# Mutations in a minibinder against ribosomal protein L24

The target was 50S ribosomal protein L24 from an unclassified member of the Gemmatimonadota.

Target sequence: MADIGWARSRGNRAEGQGLRRGAWYRVVENPQKDYVVLDVHHVEIRIPKGDVEIRSERPNAWSVVREPHLVCPGCHARTVIPEGRKDAKCHECGRTYAIDWKDSG

Starting binder: NRMRRLIRGIIRFIREDARSRRERQRLLRNTVRFLRERFRRDPRRLREALRFLQRLAREQGWDFDINQ

Predicted structure:
Amino acid sequence: MADIGWARSRGNRAEGQGLRRGAWYRVVENPQKDYVVLDVHHVEIRIPKGDVEIRSERPNAWSVVREPHLVCPGCHARTVIPEGRKDAKCHECGRTYAIDWKDSG
Amino acid sequence: NRMRRLIRGIIRFIREDARSRRERQRLLRNTVRFLRERFRRDPRRLREALRFLQRLAREQGWDFDINQ
């Protein structure tokens, strides 16, 4: 079984292939090769495994993309949130998520 | 000046991150909302922050009005 997971850009190489900084993308295929296949807005993109961070669990918290900007784990919206908040509603998708101030993309 | 550094950083992020005029305008409006909350009890500082934000947006060539 291919591991299903979630991937986030490690830097400019992934972002040059269309990934947004800090955003998590669903892993569609994770073969025993040097790449993974991601769902980037309904387009399947092959990307080197070294260019992404992979997690097995669906992301469920805002992460820091560049203080004071955070990125929504659900819809990738960027927004400015005051320091010290523990959770926030995303005004784009309507969902509320906890904020992980220690997680930086 | 800490307020100016904050606003410069926000403008730099928007310049580098926004993918369209619509998204840029949304991020700028979110910034105005954030500044109004941050300086809610200091109208003089709020006016200064908003004028500075407007000036920097104009310097980028962005069609942005803090009252929209």

All structures and effects on binding described here were computed, not measured.

1. With R33A in place, predicted binding was stronger than for the starting design, and the variant became the incumbent. R33, on the binder's second helix, had only grazed target H91, and alanine made no lasting contact. Elsewhere, binder F34 picked up target P68 as L6 left it, binder I10 lost target H69, and binder E16 switched its salt bridge from target R66 to R21. These shifts did not clearly explain the gain.

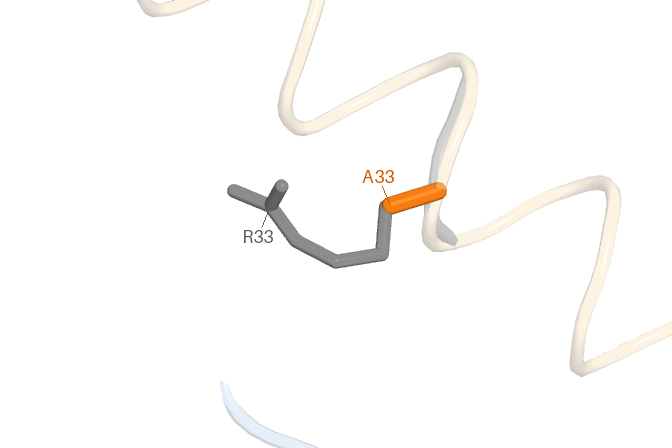
R33A, with the old binder laid onto the new pose, the old side chain gray and the new one orange; target residues, blue in these close-ups, are too distant to be drawn. Dashes in these pictures mark polar contacts in a single prediction; only those that persist from model to model count as bonds in the text.

2. The F34M variant was predicted to leave the binder far less able to bind. F34, on the second helix, had rested against target P68 and V80, and with methionine no reliable complex emerged. A flexible chain may have been a poor substitute for the rigid ring in these surroundings.

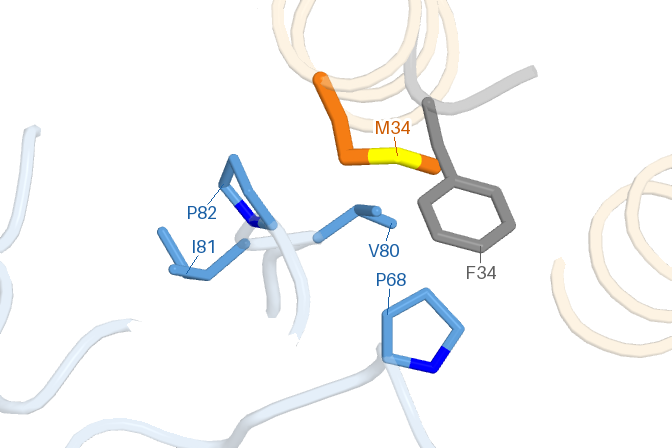
F34M with target P68, V80, I81 and P82.

3. With F13V, the binder likely ranked far below the incumbent. F13, on the first helix, had spanned target V65, R66, H69 and R78. The valine variant could not be placed with confidence, suggesting that this design relied on the ring's broad coverage.

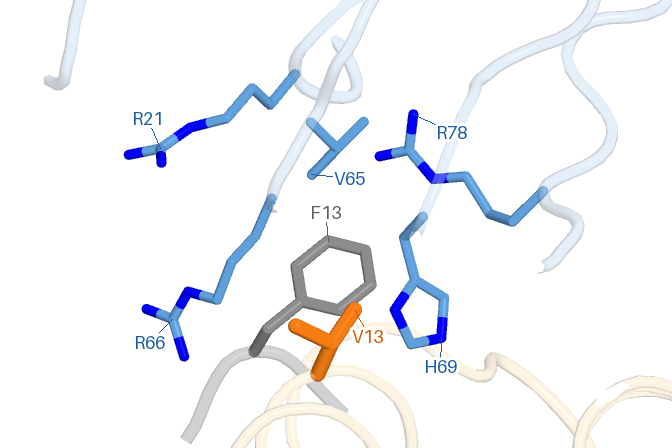
F13V with target R21, V65, R66, H69 and R78.

4. With F34V in place, modelled binding was far weaker than for the incumbent. No dependable pose was found. Valine is hydrophobic but short, and perhaps could not replace the packing of binder F34 against target P68 and V80.

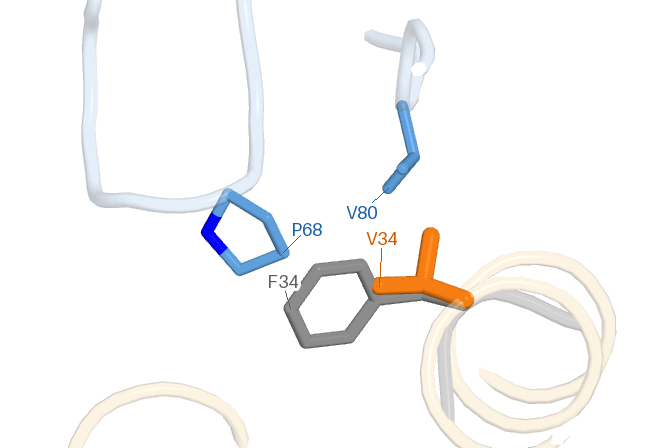
F34V laid onto the earlier design's pose, with target P68 and V80.

5. The R19K variant was expected to bind about as well as the incumbent, and was not kept. In the loop between the binder's helices, lysine lay against target R20 just as arginine had, despite their like charges, while binder R26 gained packing with target H91. Either long, basic side chain apparently served.

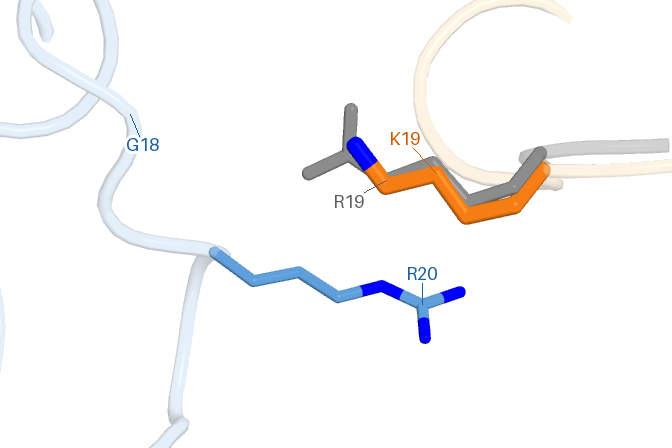
R19K with target G18 and R20.

6. With D17N, the binder likely fell far below the incumbent. D17, on the first helix, had formed salt bridges with target R20 and R78 and a backbone hydrogen bond with R20. Asparagine is similar in size but neutral, so the loss of a credible pose pointed to a need for negative charge between these arginines.

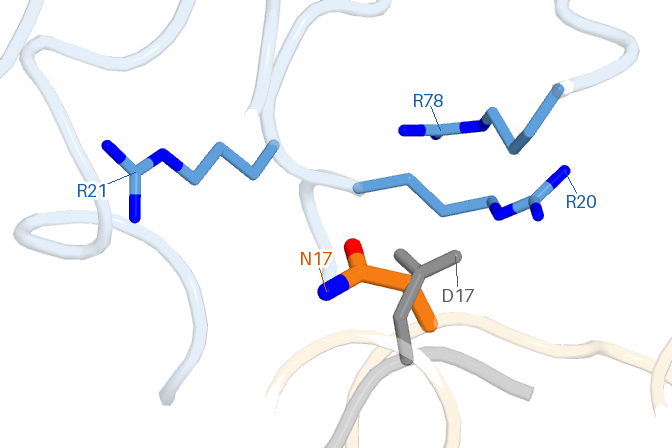
D17N with target R20, R21 and R78.

7. With E23Q in place, predicted binding was far weaker than for the incumbent. E23, on the second helix, had also paired with target R20. Again, swapping an acid for its amide left no convincing complex, probably because the salt bridge helped locate the binder.

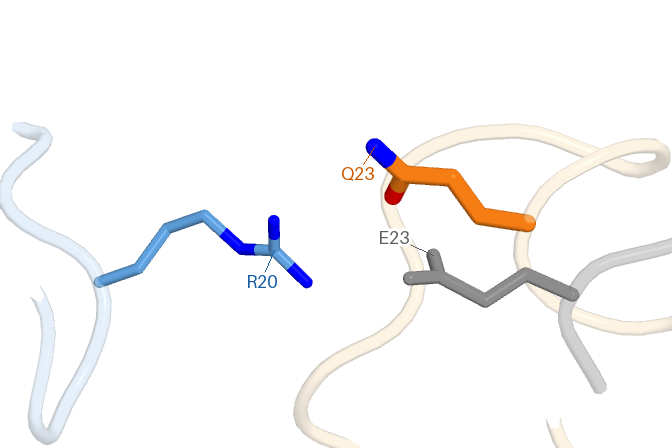
E23Q with target R20.

8. The D17E variant was predicted to leave the binder less able to bind. Glutamate kept the salt bridge to target R78 and the backbone hydrogen bond to R20, but lost the salt bridge to R20. Binder E16 also let go of target R21, and new packing by binder I10 and F34 did not compensate. Charge seemed to preserve the pose, with the shorter aspartate fitting better.

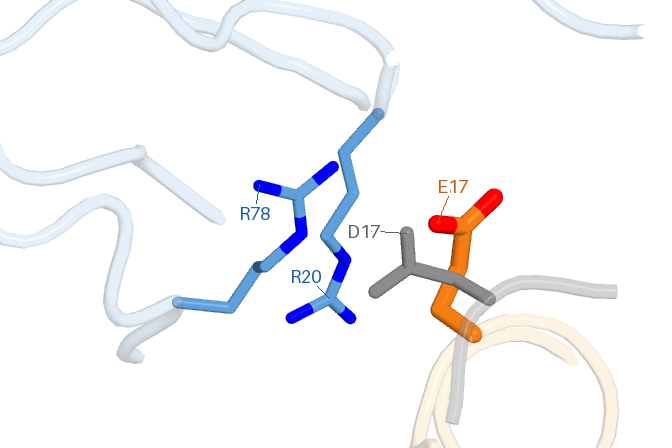
D17E with target R20 and R78.

9. With E16P/R19V/F34M, the binder likely ranked far below the incumbent. There was no trustworthy pose to replace the contacts of binder E16 with target R21, R19 with target R20, and F34 with target P68 and V80. Proline can disrupt a helix, but F34M had been very costly alone, so the other mutations could not be judged.

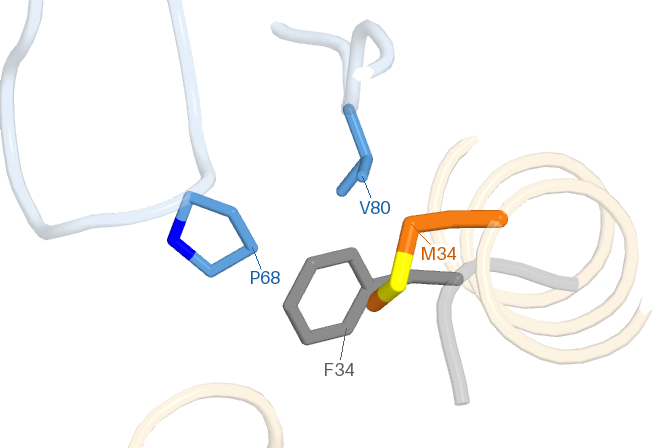
F34M from the triple variant, with target P68 and V80.

10. With E23Q/T31L/F34M in place, modelled binding was far weaker than for the incumbent. The binder's placement was again uncertain, with both the acid facing target R20 and the ring facing P68 and V80 gone. Each loss had been damaging separately, so little was learned about binder position 31, where threonine had only brushed target H69.

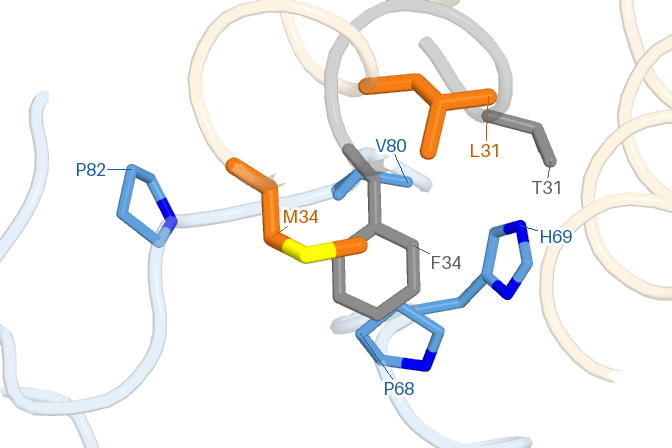
F34M and T31L with target P68, H69, V80 and P82.

11. The F13I variant was expected to leave the binder far less able to bind. Like valine, isoleucine gave no reliable complex. In this design, a branched aliphatic side chain apparently could not stand in for the ring against target V65, R66, H69 and R78.

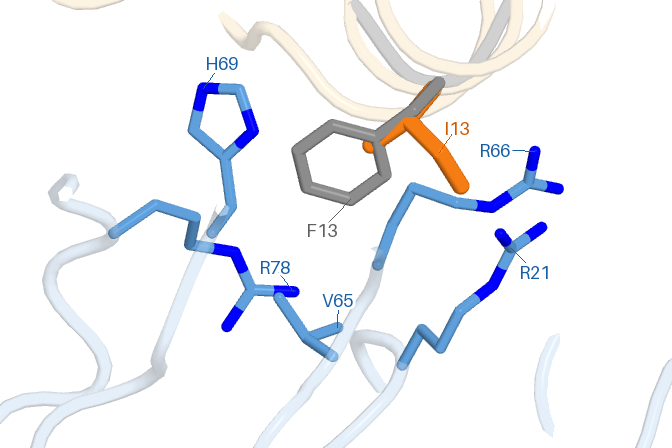
F13I laid onto the earlier design's pose, with target R21, V65, R66, H69 and R78.

12. With R26H/N30S/F34M, the binder likely ranked far above the incumbent, and all three mutations were carried forward. Along the second helix, R26 had hydrogen-bonded to target H91, whereas histidine both bonded to and packed against T79 and H91. Binder S30 traded asparagine's hydrogen bond to target T79 for one to the V80 backbone, and M34 lay on target V80 and P82 instead of P68 and V80. Elsewhere, binder R22 paired with target E92, E16 returned to target R66, and F13 left target R78. No single mutation could be credited, but the shorter polar residues may have seated the helix in a way that accommodated methionine.

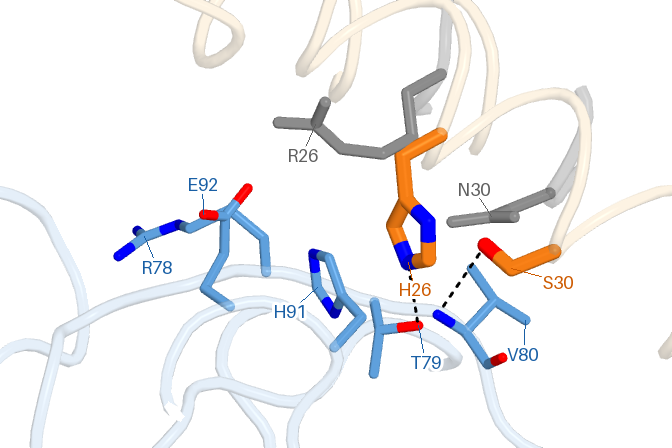
R26H and N30S with target R78, T79, V80, H91 and E92.

13. With M34V in place, predicted binding was weaker than for the new incumbent. Valine still touched target V80 and P82 and added I81, but binder S30 exchanged its hydrogen bond to the target V80 backbone for one to T79. The branched side chain may have nudged the helix out of its preferred position.

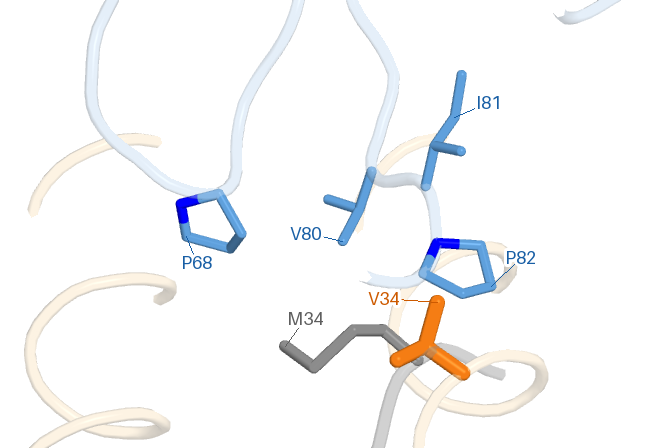
M34V with target P68, V80, I81 and P82.

14. The F13V variant was now predicted to leave the binder better able to bind, and it became the incumbent. Valine kept target R66 and H69 but gave up V65. Binder D17 and L27 both gained packing against target H69, with D17 adding a hydrogen bond there while losing its salt bridge to target R20; binder I10 lost H69. The same mutation had been very costly in variant 3. Presumably the remodelled second helix now held the pose, so removing the ring could let other residues close around target H69.

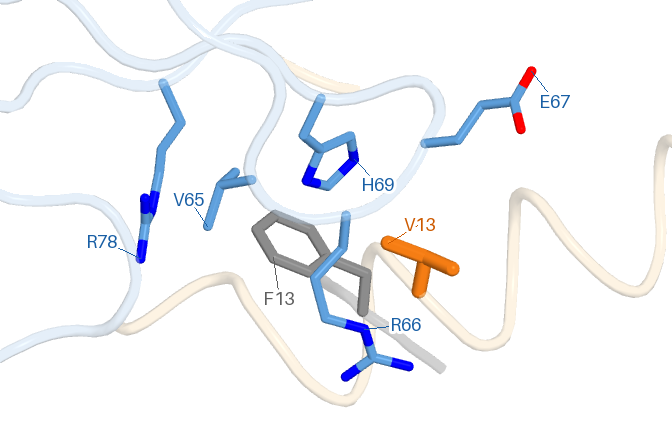
F13V with target V65, R66, E67, H69 and R78.

15. With R19D, the binder likely ranked far below the incumbent. Aspartate replaced like-charge packing against target R20 with a salt bridge, which looks attractive in isolation. However, binder D17 lost its backbone hydrogen bond to target R20 and its hold on H69, while D17 and E23 made new contacts with target R78. The added acid may have pulled the loop out of register.

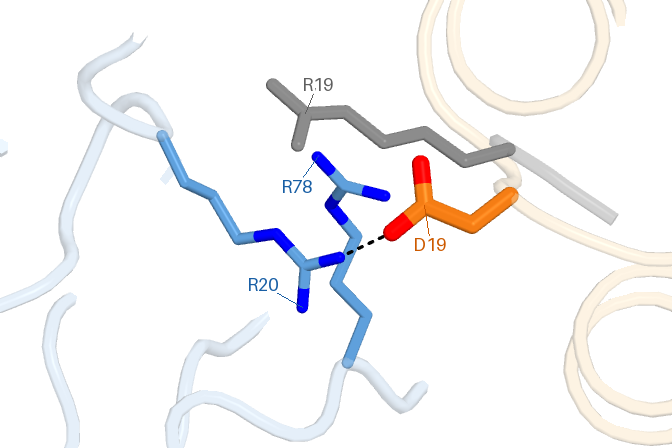
R19D with target R20 and R78.

16. With R19L in place, modelled binding was far weaker than for the incumbent. Leucine settled against target R78 instead of R20, and binder D17 lost the same contacts with target R20 and H69, although binder L6 regained target P68. Since lysine had been tolerated, a long, basic residue here probably helped keep D17 positioned.

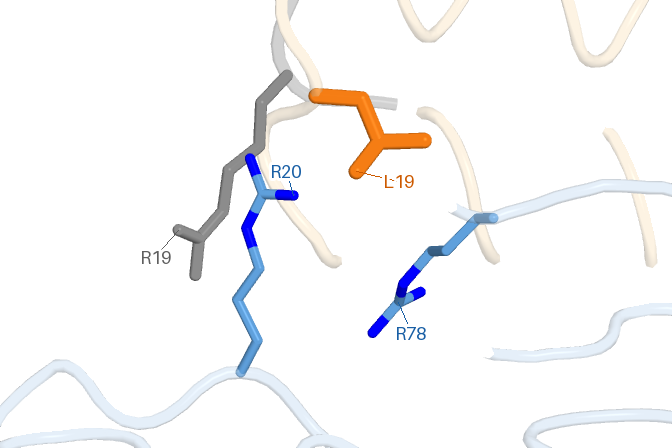
R19L with target R20 and R78.

17. The H26Q/S30W/T31Y variant was expected to leave the binder far less able to bind, and no credible pose emerged. Binder H26 had engaged target T79 and H91, S30 had bonded to the target V80 backbone, and T31 had scarcely reached V80. The large aromatics may have crowded this surface, but their effects could not be separated from the loss of histidine.

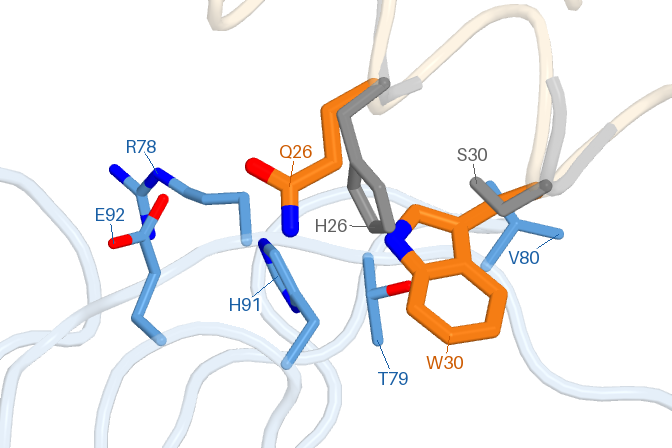
S30W and H26Q laid onto the earlier design's pose, with target R78, T79, V80, H91 and E92.

The best design was variant 14, carrying F13V/R26H/N30S/R33A/F34M. It had a confidently modelled interface and was predicted to bind far better than the starting design.

Final binder: NRMRRLIRGIIRVIREDARSRRERQHLLRSTVAMLRERFRRDPRRLREALRFLQRLAREQGWDFDINQ

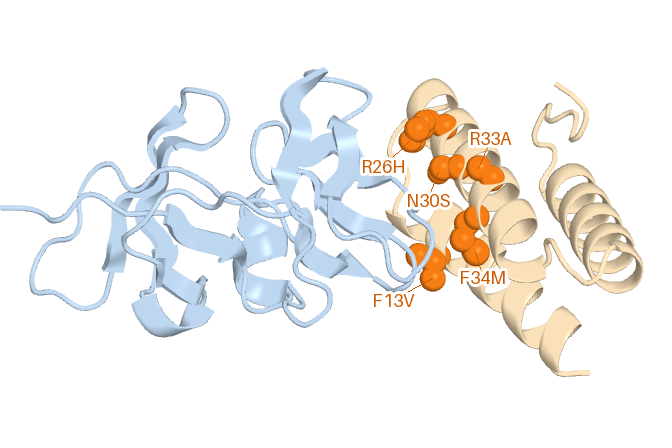
The final complex, with the target pale blue, the binder pale orange and side chains that differ from the start as orange spheres.

For this target, the predictions favored acids at binder positions 17 and 23, facing target R78 and R20, with aspartate preferred at 17. They also favored a long, basic residue at binder 19, despite the neighboring target R20. Along the second helix, the preferred combination was histidine at 26 against target T79 and H91, serine at 30 against the target V80 backbone, and methionine at 34 over target V80 and P82, with alanine preferred to arginine at 33. Only with that combination in place did valine outperform phenylalanine at binder 13, beside target R66 and H69; without it, phenylalanine was favored at both 13 and 34. Salt bridges from binder E16 to target R66 and binder R22 to target E92 also featured, though neither was tested alone.

The predictions argued against neutralizing binder 17 or 23, placing aspartate or leucine at 19, shortening 34 to valine and, less certainly, adding bulky aromatics at 30 and 31.